# Substitutions in a nanobody against a gliding motility regulatory protein

The starting design is a nanobody (VHH) modelled against a gliding motility regulatory protein from Oxalobacteraceae, possibly a single domain of it.

Target sequence: MHTADVCTTQKAAEILGISVTSVQQLVEAGVIEAWKTKGGHRRIPLAAVEAYKGNPGQPGQDQRAARASRPAPSGRPPSILVIEDNPIERALYEKQIGSWDLQAGLRFCENGYQALMEIARDQPDILLADIIMEGIDGYEVIRTILADPLLADMHIAMLSSLTQEELEERGGVPPGVVFFAKPVNYDELRGYLRACCAGHARRNSLAA

Starting nanobody: EVQLVESGGGLVQAGGSLRLSCVASGITSSMSLAAWYRQPPGNERDWVATILGPLSAYADSVKGRFTVSRDNAKNTLYLQMNSLEPEDTATYYCWDNANKIWGQGTLVTVSS

Predicted complex (target, then binder):
Amino acid sequence: MHTADVCTTQKAAEILGISVTSVQQLVEAGVIEAWKTKGGHRRIPLAAVEAYKGNPGQPGQDQRAARASRPAPSGRPPSILVIEDNPIERALYEKQIGSWDLQAGLRFCENGYQALMEIARDQPDILLADIIMEGIDGYEVIRTILADPLLADMHIAMLSSLTQEELEERGGVPPGVVFFAKPVNYDELRGYLRACCAGHARRNSLAA
Amino acid sequence: EVQLVESGGGLVQAGGSLRLSCVASGITSSMSLAAWYRQPPGNERDWVATILGPLSAYADSVKGRFTVSRDNAKNTLYLQMNSLEPEDTATYYCWDNANKIWGQGTLVTVSS
């Protein structure tokens, strides 16, 4: 007796390590394939869940995937990692930041677990993080990075819709971290990212 | 010279346990951001677990069964693997972010 090769949004959320709401948003945005039953429940192919889990947002090239474990060469362009669980906001960030000609790599992750994986795989030069993350506490990630002298040169910006009172309850904005209230003022973000990328280029030329 | 050496791999029956070690030599600081990866035969290297200071994260396929830990005094990263399944068969590699280096790998074979 075969079980179906599909799952519910709840099971997909468990497999992906994200909220049910996030799965629903991905399905509604068409990032993950799904359909509704006669009873109105969503069915998601397990293959679609696994494909998203293995390469969120971008299918890799075979040659690039085969070389993913190699150390990055020194002197490469700056790398930006954005932690944002809302797929609509990720798409907006990708469009906006991509239009600014920063000549920077741009990657996304959806939660603190993915963030740890991505940081270990390829340490970013710039981290843009919503402090409200599923799984691992965003404040704890930031504090841990700032406390490590080998990571302390990373530029970190917090993006959040938290009120000032809510920020203070969580410990406020750590020293050396820049804060952007949501909805993000993209002119201010552009200026910040341009400054970070210019500093990165200057540091690379001085290393010679 | 900085080097990572994995050990502890071997043949184990399904349901069994192994503990992998990754010893760093030539490093003067702890492995504060480090990870375990695995490469199943004929496949690409997959992420298994990451440790960042007191924080850890796991691939869903190993969550609840594997535990990453670190002994700073010994400059050693560990991977405790419990309830092993045949699909856990792979060469396991450690990665140290500070030095951007991989270990040589240790083979784990899980038999039915």

Numbering is sequential along each chain and follows no antibody scheme. All structures are computed, and so is every verdict on whether a substitution helps, harms or leaves binding unchanged.

The nanobody's CDR2 and framework W47 lie against the target helix bearing Y113, L116, M117 and A120, with CDR2 also reaching target I136, E140, V141 and T144. CDR1 and CDR3 add nonpolar contacts around target L150 and L151, and hydrogen bonds to target D148, Q123 and the A120 backbone. Each candidate is built on and compared with the incumbent, the best design so far.

## Candidate 1: N97F

With N97F in CDR3, the modelled interface deteriorates. The binder's N97 hydrogen-bonds to target Q123, whereas the variant cannot be placed reliably. Phenylalanine has no polar group to keep that bond, and its ring may be too bulky here.

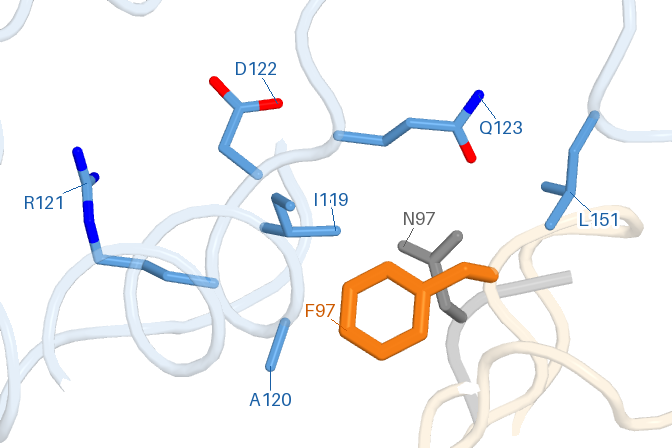
N97F near target A120, D122 and Q123, with the old side chain gray, the new one orange and target residues blue. These views use one predicted model apiece and draw its polar contacts as dashes; the text follows the consensus of the predictions, so the two can differ.

## Candidate 2: S32R + K100A

S32R + K100A comes out behind in the prediction. In the incumbent, CDR1's S32 hydrogen-bonds to target D148 and CDR3's K100 grazes target P71 and Q123. Arginine could in principle pair with the aspartate, but no dependable pose emerges, and either substitution could be responsible.

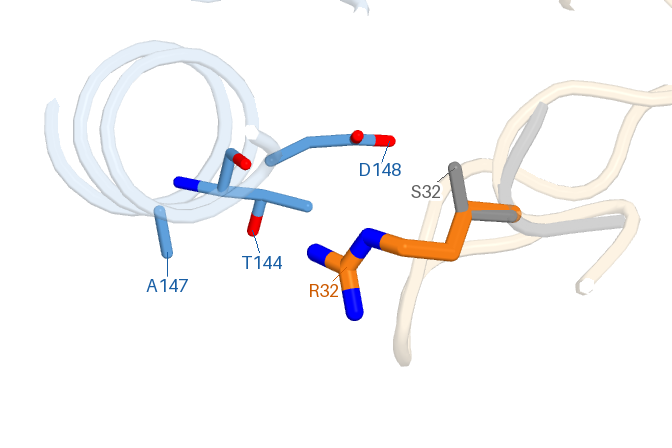
S32R near target T144, A147 and D148, with the variant overlaid on the earlier pose.

## Candidate 3: S32Y + L55H

The modelled interaction gets weaker with S32Y + L55H, and the pose becomes uncertain. Tyrosine may carry its hydroxyl too far out to keep serine's bond to target D148. In CDR2, a polar histidine replaces a leucine resting against target I136, E140 and V141. The two effects cannot be separated.

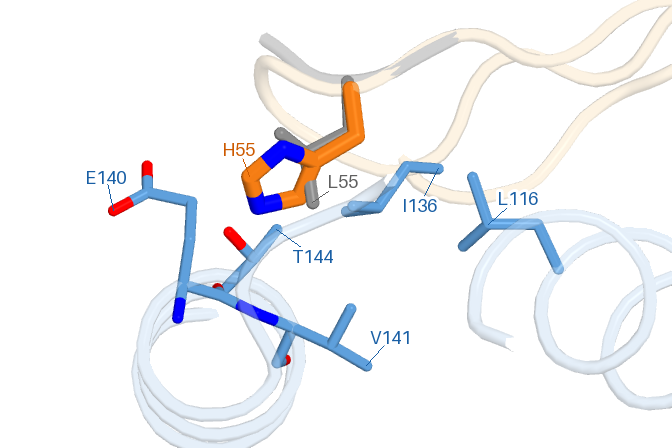
L55H near target I136, E140 and V141, with the variant overlaid on the earlier pose.

## Candidate 4: T50W + A98Y

T50W + A98Y brings a large predicted loss. CDR2's T50 sits against target L116 and A120, and CDR3's A98 against target L150. The variant has no trustworthy placement, perhaps because one or both aromatic rings crowd a space that fitted a small side chain.

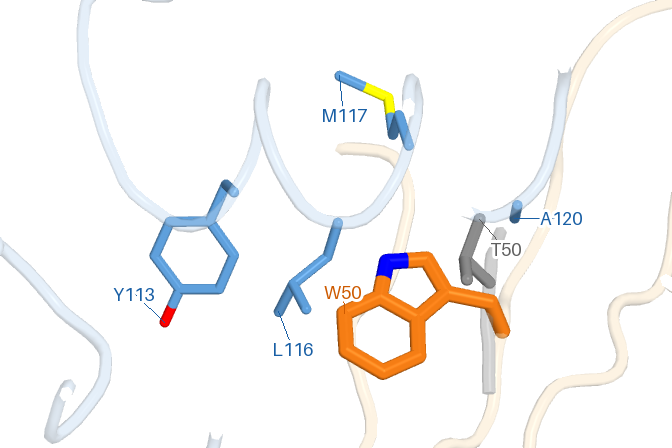
T50W near target Y113, L116, M117 and A120.

## Candidate 5: A57K

A57K in CDR2 weakens the modelled interaction. The alanine's methyl group lies against target Y113 and L116. Lysine leaves the pose unresolved, and a long, charged chain plausibly fits this nonpolar contact poorly.

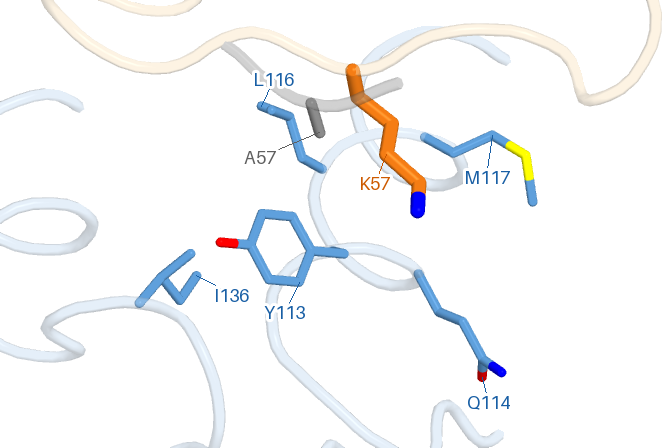
A57K near target Y113, L116 and M117.

## Candidate 6: L55K

L55K produces a predicted loss. Lysine might complement target E140, but the binder's leucine also touches the hydrophobic I136 and V141 of the target. With no reliable pose to inspect, the inference is that nonpolar contact is worth more here than a possible charge pair.

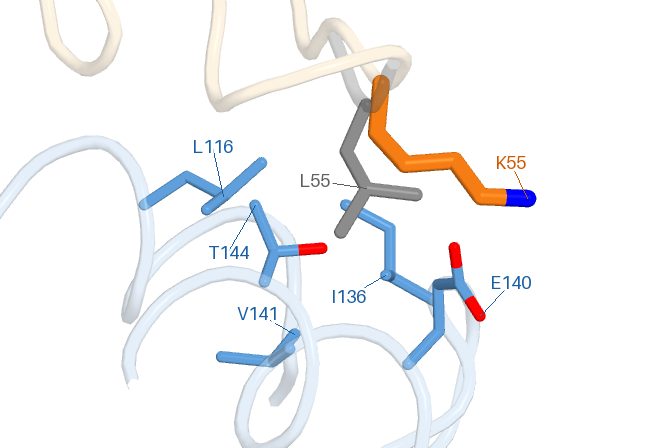
L55K near target I136, E140 and V141, with the variant overlaid on the earlier pose.

## Candidate 7: S32N + W95N

S32N + W95N leaves the prediction about level, so the incumbent stays. The binder's N32 keeps the hydrogen bond to target D148 and adds contact with it. In CDR3, N95 only brushes target A120, losing the tryptophan's bond to that backbone. As the pose shifts, binder N97 leaves target Q123 to touch A120 and bond to its backbone, which may compensate.

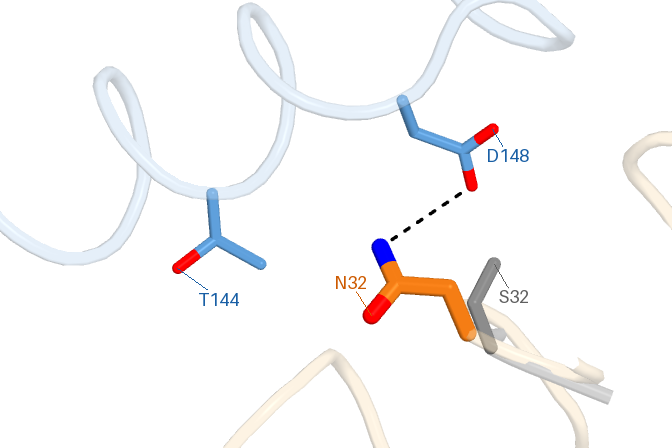
S32N near target T144 and D148.

## Candidate 8: A57V

The modelled interface deteriorates with A57V. Valine preserves the nonpolar character of the alanine facing target Y113 and L116, yet yields no credible pose. Since lysine also loses here, limited room is a likelier explanation than charge alone.

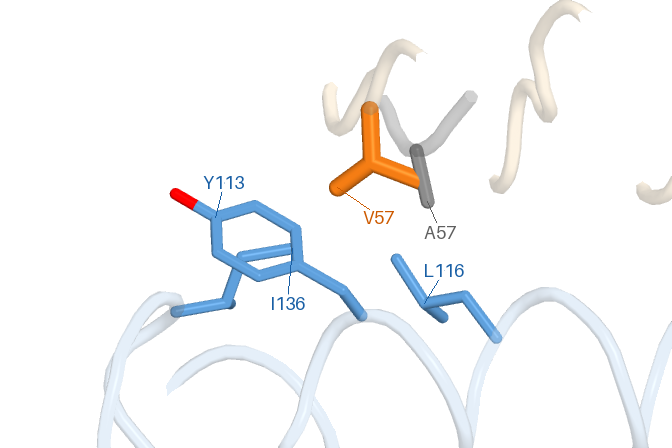
A57V near target Y113, L116 and I136.

## Candidate 9: N97K

N97K falls behind in the prediction. Lysine could donate a hydrogen bond to target Q123, as the asparagine does, but the variant has no well-defined placement. Both phenylalanine and lysine are larger than asparagine, suggesting that this CDR3 position is cramped.

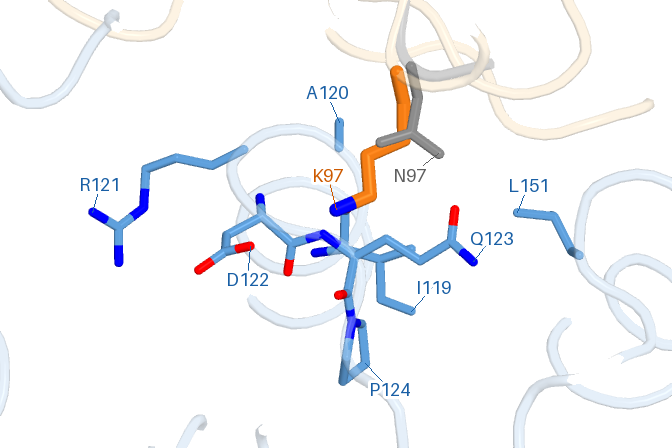
N97K near target A120, D122 and Q123, with the variant overlaid on the earlier pose.

## Candidate 10: L52F + S56F

L52F + S56F in CDR2 makes the modelled interaction weaker. The binder's L52 rests on target L116 and T144, while S56 skims target Y113, L116 and I136. The added rings leave the pose in doubt. Crowding is plausible, though it cannot be assigned to either one.

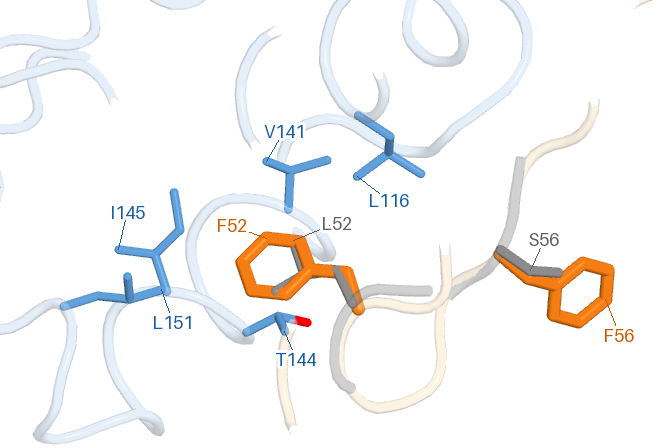
L52F + S56F, with target L116, V141, T144 and I145 drawn.

## Candidate 11: K100N

K100N causes a large predicted loss. The binder's K100 has only marginal contact with target P71 and Q123, yet the shorter, uncharged asparagine leaves no reliable pose. Reach or charge may matter, but the contacts do not explain an effect this size.

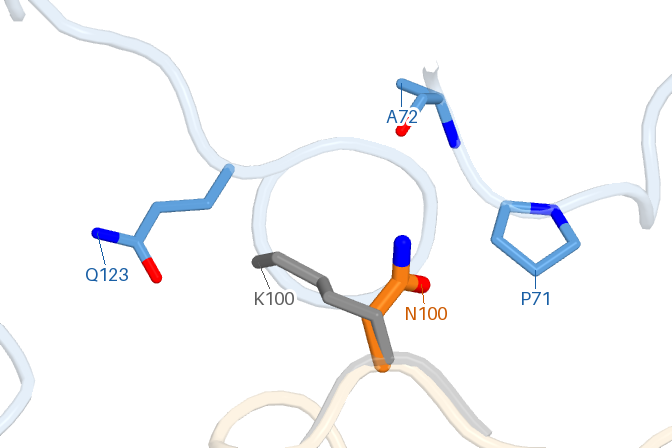
K100N near target P71, A72 and Q123, with the variant overlaid on the earlier pose.

## Candidate 12: S29L

S29L in CDR1 comes out behind in the prediction. The serine lies at the fringe of target L150, where a leucine might add hydrophobic contact. Instead the placement becomes uncertain, for reasons the contacts leave open.

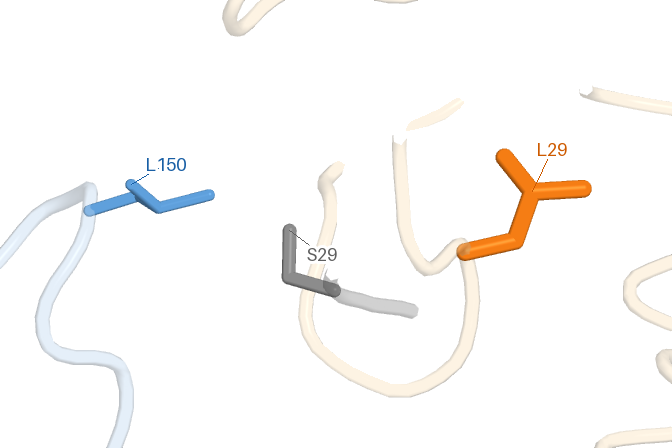
S29L near target L150, with the variant overlaid on the earlier pose.

## Candidate 13: N97G

N97G delivers a large predicted gain and becomes the incumbent. Glycine gives up the side-chain hydrogen bond to target Q123 and only lightly touches it and A120. The pose shifts, bringing binder L52 against target V141 and binder A98 against target L151. Removing the side chain, or freeing the backbone, probably lets the nanobody settle onto these hydrophobic residues, consistent with the losses for phenylalanine and lysine.

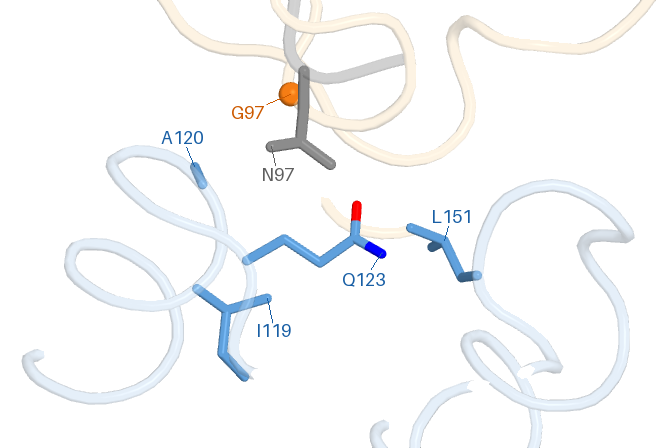
N97G near target I119, A120, Q123 and L151.

## Candidate 14: L52V + A98P

On the N97G background, L52V + A98P improves the modelled interface, and both substitutions are carried forward. The binder's V52 keeps target L116 and T144 but releases V141. Its P98 retains target L150 and L151 and adds D148, and the proline ring may also stiffen CDR3.

The pose shifts again: binder T50 trades target A120 for M117, binder L55 trades target V141 for L116, and binder S32 loses its hydrogen bond to target D148. The gain belongs to the pair, since neither substitution is tested alone.

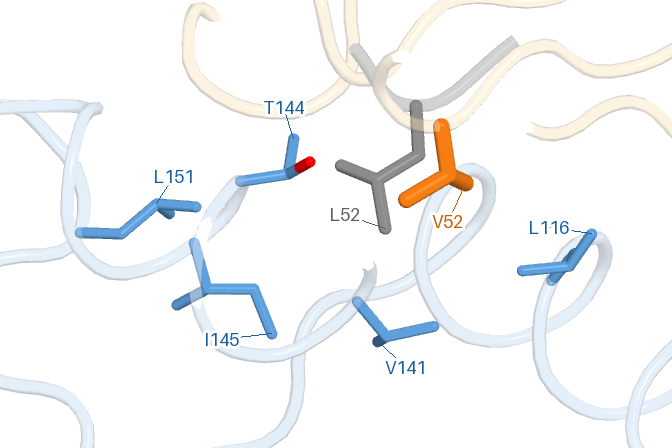
L52V near target L116, V141 and T144.

## Candidate 15: G97T

With G97T, the modelled interface deteriorates sharply. Where glycine hardly meets the target, threonine contacts A120 and Q123 and hydrogen-bonds to the A120 backbone. Binder T50 also regains target A120 in the shifted pose. These additions do not explain the loss, but every side chain tried at 97 trails glycine, suggesting a need for space or backbone freedom.

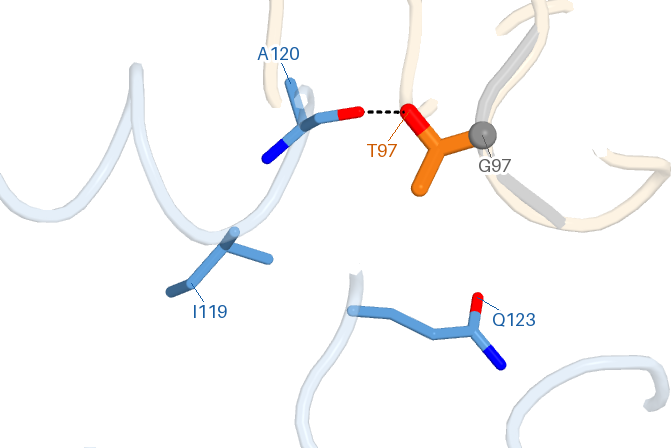
G97T near target I119, A120 and Q123, with the old binder overlaid on the new pose.

## Candidate 16: M31L

M31L makes no appreciable difference to the prediction and is not kept. Neither methionine nor leucine holds a persistent target contact at this CDR1 position, which fits a neutral exchange of nonpolar side chains.

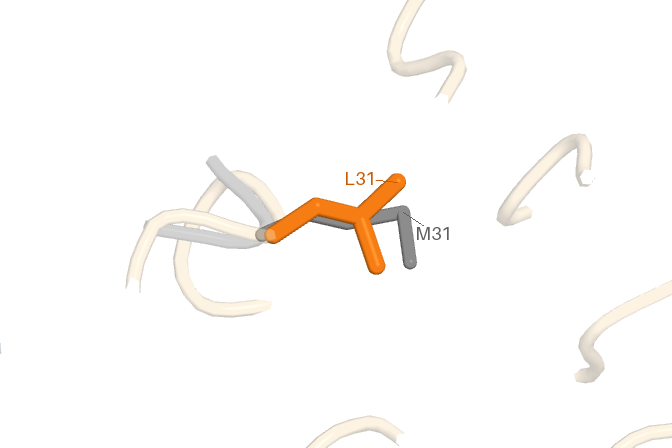
M31L, with the old binder overlaid on the new pose and no target residue close enough to draw.

## Candidate 17: L33I

L33I in CDR1 makes the modelled interaction stronger and is kept. In the incumbent, L33 touches target T144 and L151. After a shift in pose, I33 keeps T144, releases L151 and gains target I119, A120 and I145. The two side chains are equal in size, so isoleucine's branching nearer the backbone probably fits this hydrophobic patch better.

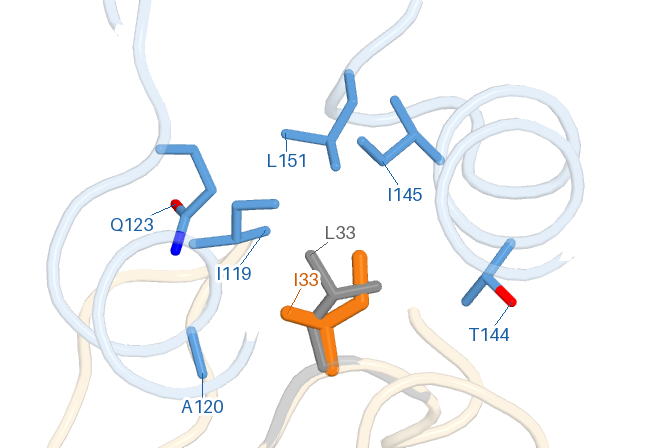
L33I near target I119, A120, T144, I145 and L151.

## The final design

The best design is L33I + L52V + N97G + A98P. It comes out far ahead of the start in the prediction, with a confidently modelled interface.

Final nanobody: EVQLVESGGGLVQAGGSLRLSCVASGITSSMSIAAWYRQPPGNERDWVATIVGPLSAYADSVKGRFTVSRDNAKNTLYLQMNSLEPEDTATYYCWDGPNKIWGQGTLVTVSS

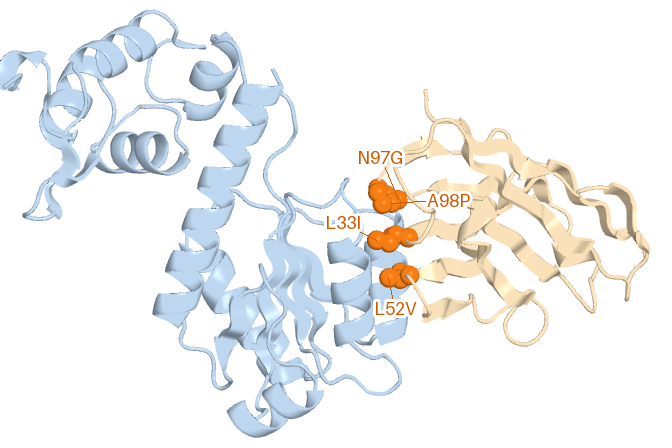
The whole final complex, with the target pale blue, the binder pale orange and side chains that differ from the start as orange spheres.

## What this target wants from a binder

The predictions favor compact, mostly nonpolar side chains against the target's helices. Binder I33 covers target I119, A120, T144 and I145. Binder W47, T50, V52, L55 and A57 share target Y113, L116 and M117, with V52 also reaching T144, and P54 and L55 meeting E140.

In CDR3, they favor glycine at 97 and, alongside V52, proline at 98 against target D148, L150 and L151. The final hydrogen bonds run from binder W95 to the target A120 backbone, and from binder K100 and the G97 backbone to target Q123. The bond between binder S32 and target D148 appears dispensable.

The predictions argue against a side chain at binder position 97, enlarging A57, lysine at 55, leucine at 29 and asparagine at 100. Every candidate that introduces an aromatic ring also falls behind, although most carry paired substitutions. Here, a better fit of small residues appears to count for more than added bulk or an extra hydrogen bond.